Q: The target is a PqqD family protein from an Oscillospiraceae bacterium: MKLKYEFTVREIMGEYALVPMGESALRLNGMIITNAVGALLCEKLREEAETDELVQAVLDEFEIDEETAKHDVGEFISYLRSAQLLTE

The starting binder is a nanobody, numbered sequentially along its chain: QVQLVESGGGLVQPGGSLRLSCAASGFTFSSYTMAWFRQAPGKEREGVSWLEGGNDAETYVDSVKDRFTISRHNANNTVYLQMNMLKPEDTAIYYCAAIHSPPGGRNKVAVIYWGQGTQVTVSS

A model of the two together, with the target as the first chain:
Amino acid sequence: MKLKYEFTVREIMGEYALVPMGESALRLNGMIITNAVGALLCEKLREEAETDELVQAVLDEFEIDEETAKHDVGEFISYLRSAQLLTE
Amino acid sequence: QVQLVESGGGLVQPGGSLRLSCAASGFTFSSYTMAWFRQAPGKEREGVSWLEGGNDAETYVDSVKDRFTISRHNANNTVYLQMNMLKPEDTAIYYCAAIHSPPGGRNKVAVIYWGQGTQVTVSS
């Protein structure tokens, strides 16, 4: 799975805005607002990635347990899928 | 498809009033947080006011508090911004926004959809 759109990332005081760029700005008149974990996942999803890779990326970067990482990644992917932001 | 169309902008003198409208379609209007943002020349887009989905809680930035009033009319899928006592520093393009967040809120993620914007100019 990967993100449907290309974006640039802006960070302000621990929040992250993913702003569509190029032709993606014509197709998505909006943006994604997320936290540091979500920004990491979106960076990984610029290219094809699987759920296990995403969970491992979170475990490598953040101090959270594996069960929490699996849950949070799963919820994030489910949201992106429901918002039609993923290509699978 | 989420679509937002703003109207009601224009040129007004300081101290004047304008009422902006935002016609919305393509989503369950009452469940989204509806917001107004503005972008002054050479500046980044900033929040002005928002009306939370579900409970209709109103929030305003300090610079517009007591001058601006946000409201929604669910039967017409329309959000309004009543702007009173307008100042030159209120000059900007005003954008309607629809904000969707997942239930539960543990992972902070939201998608913001924009309208095309409507120009408000406050000048003597």

How does it sit on the target?

A: It has no reliable placement. All structures and binding effects here are computed rather than measured. This design is our reference until a mutant improves on it.

Q: Would you expect proline 102 to tyrosine and isoleucine 112 to threonine, both in the CDR3 loop, to help it engage the target?

A: No, they are predicted to hinder engagement, so the reference stays. Neither design settles into a dependable position, leaving no contacts to explain why.

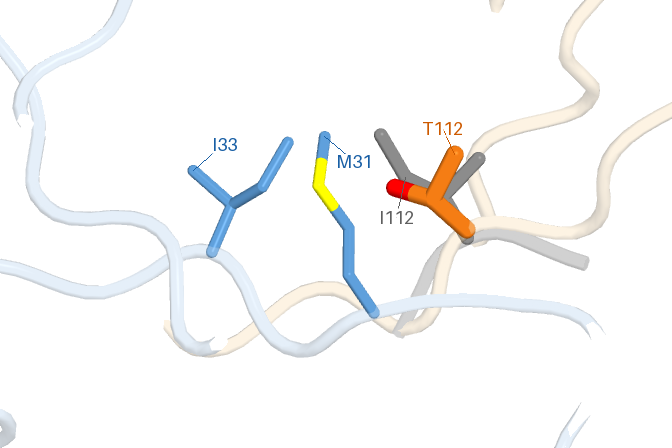
Isoleucine 112 to threonine near target Met31 and Ile33, with the old side chain gray, the new one orange and target residues blue. Throughout, dashed lines are the polar contacts of just the one model drawn; the description keeps to bonds found in a majority of the models.

Q: True or false: proline 102 to serine and glycine 105 to leucine, in CDR3, change binding very little.

A: False; predicted binding improves, and this becomes the reference. The binder now has a defined position, with Ser102 against target Tyr79 and Leu105 against target Glu75, both helix residues. Removing proline may free the backbone while leucine adds packing surface, but their contributions cannot be separated.

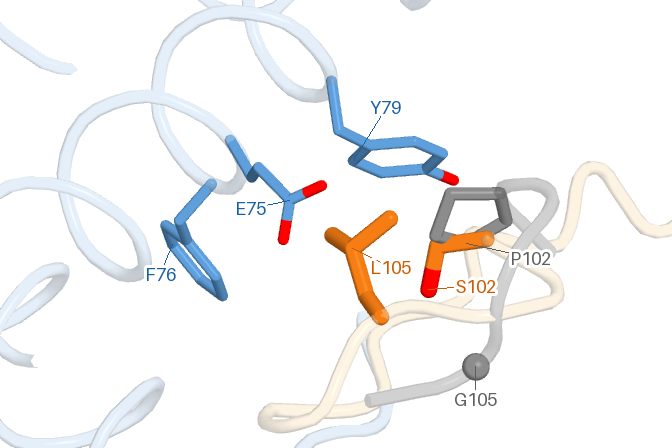
Proline 102 to serine and glycine 105 to leucine, with target Glu75, Phe76 and Tyr79.

Q: If we introduced serine 102 to asparagine and valine 109 to isoleucine in CDR3, should we expect improvement?

A: No, expect a decline, so neither is kept. Asn102 still meets target Tyr79, and Ile109 adds target Ile32 to valine's partners, Thr34, Phe76 and Tyr79. However, binder Arg106 stops packing against target Asp72, and binder Asn107 trades its hold on target Asn35 for a hydrogen bond to Asp72's backbone. The extra bulk may shift the loop.

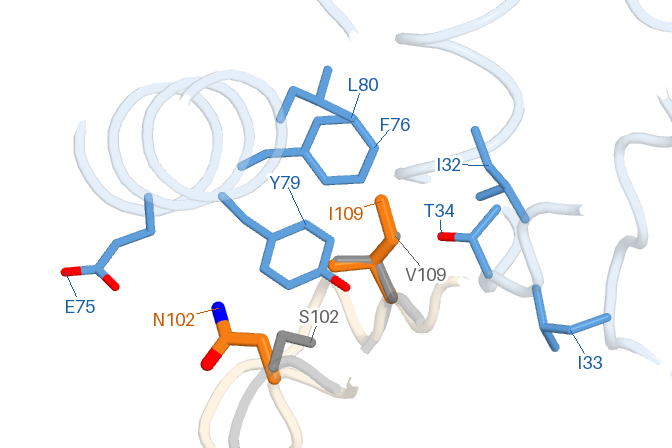
Valine 109 to isoleucine and serine 102 to asparagine, with target Ile32, Thr34, Phe76 and Tyr79.

Q: Would you expect help from leucine 105 to phenylalanine, asparagine 107 to glutamine, alanine 110 to leucine and isoleucine 112 to leucine, all in CDR3?

A: No, predicted engagement is far worse, and the reference stands. There, Asn107 hydrogen-bonds to target Asn35 and Asp72, while Ala110 and Ile112 pair backbone to backbone with target strand residues Ile33 and Met31. The mutant has no reliable placement, perhaps because its reshaped side chains disturb that alignment.

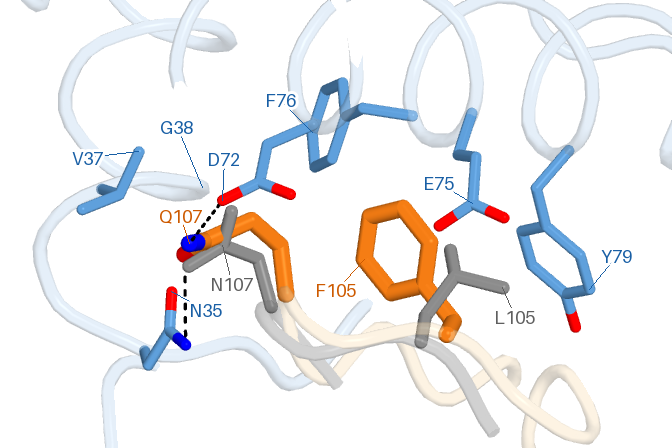
Asparagine 107 to glutamine and leucine 105 to phenylalanine, with target Asn35, Asp72 and Glu75.

Q: True or false: serine 102 to aspartate, asparagine 107 to aspartate, alanine 110 to leucine and tyrosine 113 to methionine make little difference.

A: False; predicted binding deteriorates sharply, and none is kept. The interface becomes uncertain, including where CDR3's Tyr113 rests on target Leu28. Aspartate at 107 cannot donate a hydrogen bond as asparagine's amide does and could repel target Asp72, though the other mutations may contribute.

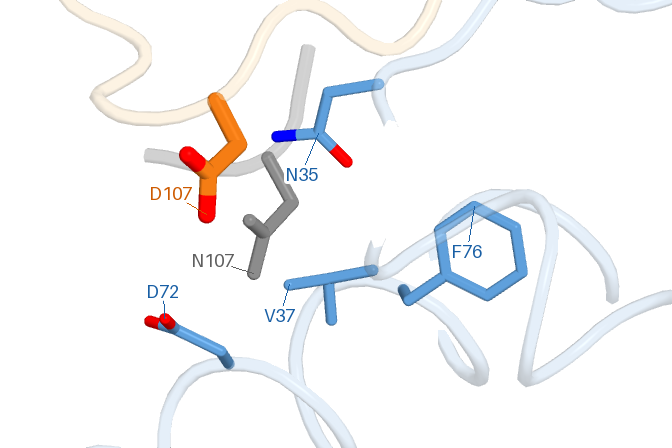
Asparagine 107 to aspartate, with target Asn35, Val37, Asp72 and Phe76.

Q: If we introduced histidine 100 to tyrosine and lysine 108 to proline in CDR3, should the binder improve?

A: Yes, improvement is expected, making this the reference. Tyr100 keeps histidine's backbone hydrogen bond to target Tyr79 and its packing against Tyr79 and Ala83, and now also touches and hydrogen-bonds to target Ser82. Pro108 retains lysine's backbone bond to target Thr34. Tyrosine's longer reach, proline's stiffness or both may help.

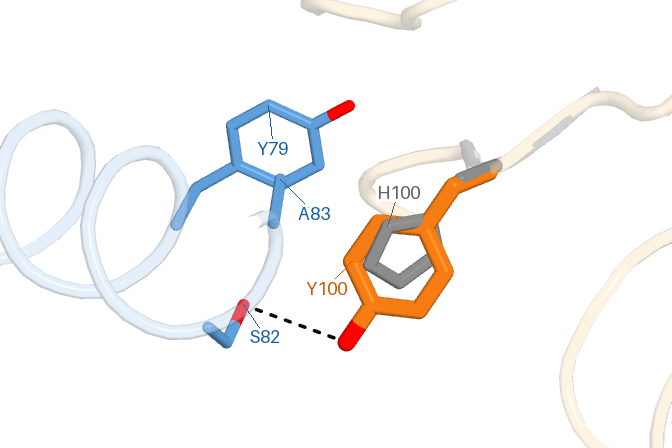
Histidine 100 to tyrosine, with target Tyr79, Ser82 and Ala83.

Q: Would you expect aspartate 56 to glycine, in CDR2, and serine 102 to alanine to help?

A: No, predicted engagement seems unaffected, so the reference stays. Position 56 makes no lasting target contact either way. Ala102 lies against target Tyr79 as serine does, suggesting the hydroxyl is dispensable.

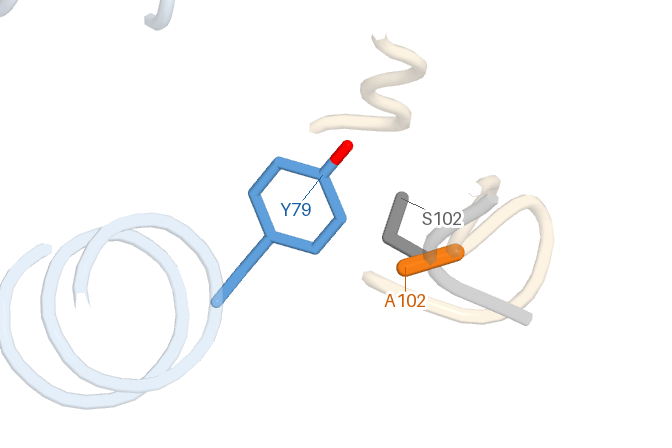
Serine 102 to alanine, with target Tyr79.

Q: True or false: serine 102 to asparagine, leucine 105 to phenylalanine, arginine 106 to phenylalanine and tyrosine 113 to histidine barely alter binding.

A: False; modelled binding falls steeply, and this mutant is dropped. It cannot be placed with confidence. In the reference, CDR3's Arg106 forms a salt bridge with target Asp72, which uncharged phenylalanine cannot replace. That is one plausible cause among these mutations.

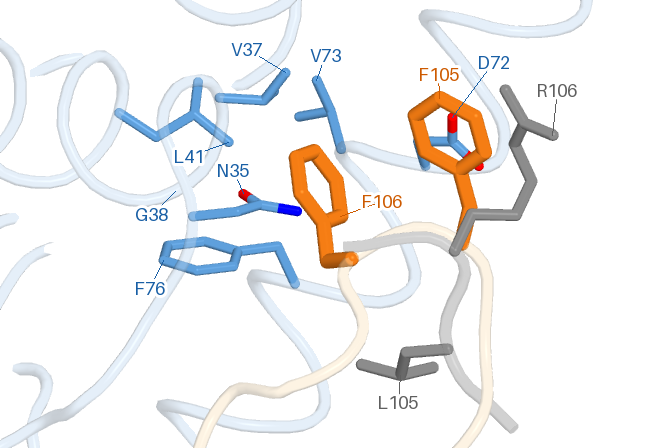
Arginine 106 and leucine 105, each to phenylalanine, with target Asn35, Val37, Asp72 and Phe76.

Q: Should we expect improvement from serine 31 to aspartate in CDR1, plus glycine 53 to isoleucine, glycine 54 to arginine and glutamate 58 to alanine in CDR2?

A: Yes, improvement is predicted, and all four enter the reference. None of these positions touches the target consistently before or after, so contacts do not explain the gain.

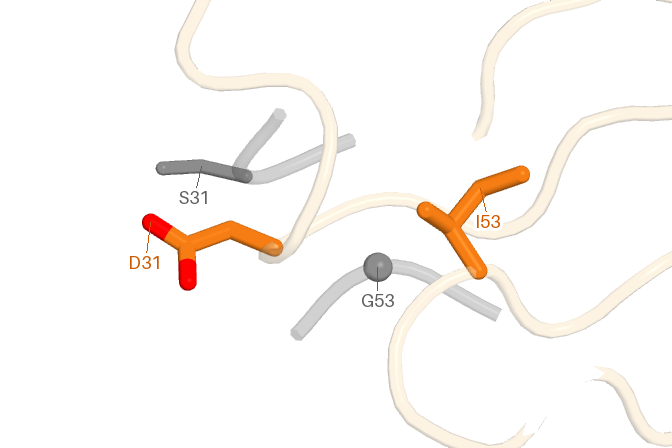
Serine 31 to aspartate and glycine 53 to isoleucine, with no target residue near enough to draw.

Q: Would serine 102 to proline, arginine 106 to asparagine, valine 109 to glutamine and isoleucine 112 to phenylalanine help engagement?

A: No, they are predicted to hinder it greatly, and the reference holds. The mutant has no clear position. It removes the charge facing target Asp72, puts a polar amide where valine meets target Phe76 and Tyr79, enlarges the side chain on target Met31 and restores the starting proline. Any of these could matter.

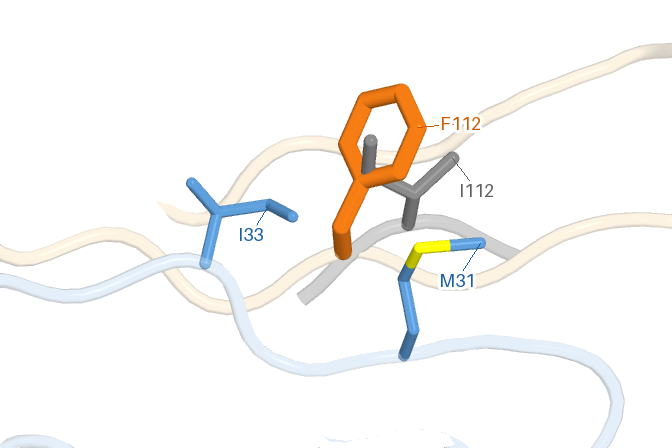
Isoleucine 112 to phenylalanine, with target Met31 and Ile33.

Q: True or false: compared with the reference, serine 102 to histidine and valine 109 to isoleucine change binding very little.

A: False; predicted binding deteriorates, so neither is kept. His102 still touches target Tyr79 and Ile109 again reaches target Ile32, but binder Ile112 loses its packing against target Met31. Larger side chains here again seem to cost contacts elsewhere.

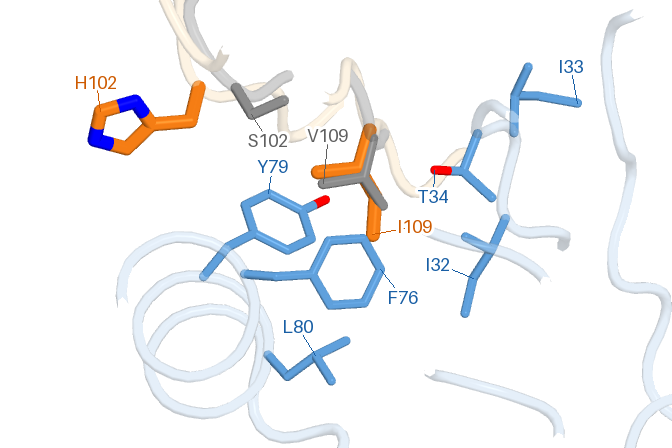
Valine 109 to isoleucine and serine 102 to histidine, with target Ile32, Phe76 and Tyr79.

Q: If we introduced glutamate 52 to arginine, arginine 54 to glutamate, valine 109 to isoleucine and valine 111 to threonine, should the binder improve?

A: No, expect a large decline; the reference stays. CDR2 positions 52 and 54 still lack stable target contacts. In CDR3, Ile109 adds target Ile32 and Thr111 adds a hydrogen bond to target Tyr79. Binder Gln1 also bonds to target Arg27's backbone, but Tyr100 loses its hydrogen bond to target Ser82. New contacts need not mean a better fit, and these do not clearly explain so large a drop.

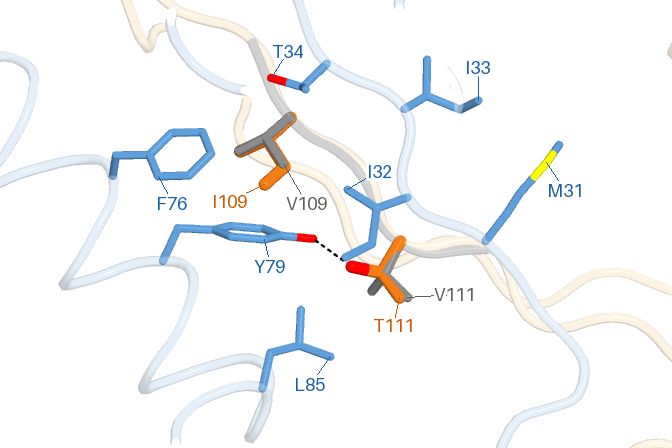
Valine 109 to isoleucine and valine 111 to threonine, with target Ile32, Thr34 and Tyr79.

Q: Would you expect asparagine 107 to tyrosine and isoleucine 112 to tyrosine to help?

A: No, predicted engagement is much poorer, and both are discarded. No dependable placement remains. A bulky ring may not fit where asparagine nestles among target Asn35, Val37 and Asp72, or where isoleucine lies on target Met31.

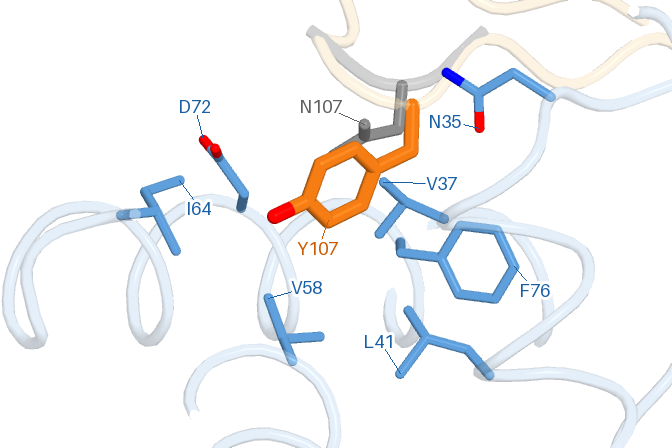
Asparagine 107 to tyrosine, with target Asn35, Val37 and Asp72.

Q: True or false: tyrosine 100 to phenylalanine, leucine 105 to phenylalanine, proline 108 to leucine and tyrosine 113 to phenylalanine have little effect.

A: False; computed binding worsens greatly, leaving the reference unchanged. The binder's position becomes uncertain. Phe100 lacks the hydroxyl for bonding to target Ser82, Leu108 gives up proline's rigidity, and Phe105 may crowd target Glu75, but no single cause is isolated.

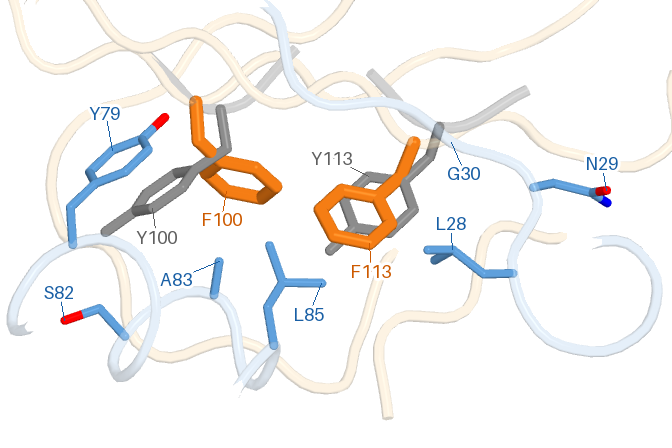
Tyrosines 113 and 100, each to phenylalanine, with target Leu28, Tyr79 and Ser82.

Q: If we introduced asparagine 107 to serine and alanine 110 to arginine, should we expect improvement?

A: No, expect a steep decline, so neither carries forward. Arg110 keeps the backbone bond to target Ile33, packs against it and gains a salt bridge with target Glu15. But the shorter Ser107 only grazes target Asn35, Val37 and Asp72, and Tyr100's hydrogen bond to target Ser82 disappears. Those losses may outweigh the new charge pair.

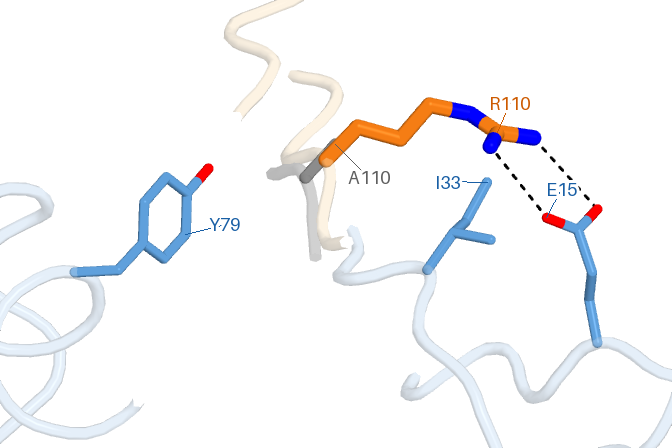
Alanine 110 to arginine, with target Glu15, Ile33 and Tyr79.

Q: Would you expect help from valine 109 to isoleucine, alanine 110 to valine, isoleucine 112 to tyrosine and tyrosine 113 to asparagine?

A: No, they are predicted to hinder engagement severely, and the reference remains. The mutant has no settled position. Added bulk may disrupt pairing with target Met31 and Ile33, while asparagine offers target Leu28 less nonpolar surface than tyrosine does.

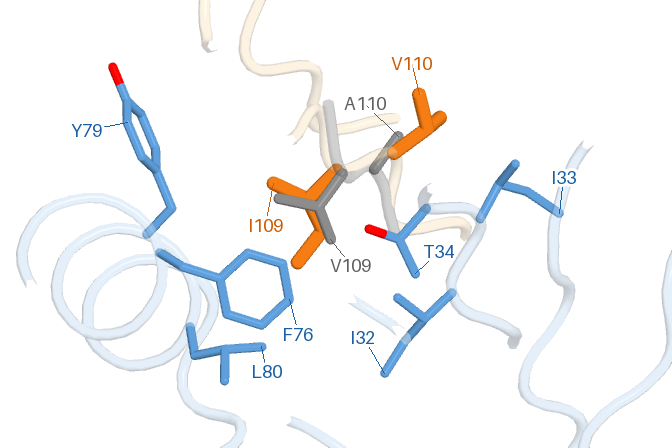
Valine 109 to isoleucine and alanine 110 to valine, with target Ile32, Ile33, Thr34 and Tyr79.

Q: Which design is best overall?

A: The one carrying Asp31, Ile53, Arg54, Ala58, Tyr100, Ser102, Leu105 and Pro108: QVQLVESGGGLVQPGGSLRLSCAASGFTFSDYTMAWFRQAPGKEREGVSWLEIRNDAATYVDSVKDRFTISRHNANNTVYLQMNMLKPEDTAIYYCAAIYSSPGLRNPVAVIYWGQGTQVTVSS

It is predicted to bind far better than the start, with moderate confidence in its interface.

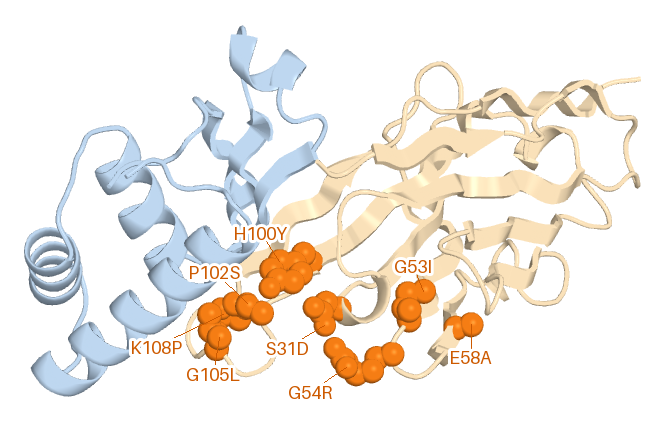
The final complex, with the target pale blue, the binder pale orange and side chains that differ from the start as orange spheres.

Q: What does this target want from a binder?

A: The predictions favor a CDR3 spanning the target's strand and helix. Binder Ala110, Ile112 and framework Trp114 pair with the backbone of target Ile33, Met31 and Asn29, while Pro108's backbone bonds to target Thr34 and Tyr113's ring covers target Leu28.

Along the helix, they favor tyrosine at 100 reaching target Ser82, a small residue at 102 beside target Tyr79, leucine at 105 on target Glu75, and compact, nonpolar valine at 109 against target Phe76 and Tyr79. Target Asp72 is met by a positive charge at 106 and a neutral amide at 107, which also bonds to target Asn35.

They disfavor combinations that enlarge 102, 105, 109 or 110, put a ring at 112, or replace Arg106, Asn107 or Tyr113. Because the mutations come in groups, each single-position preference remains an inference.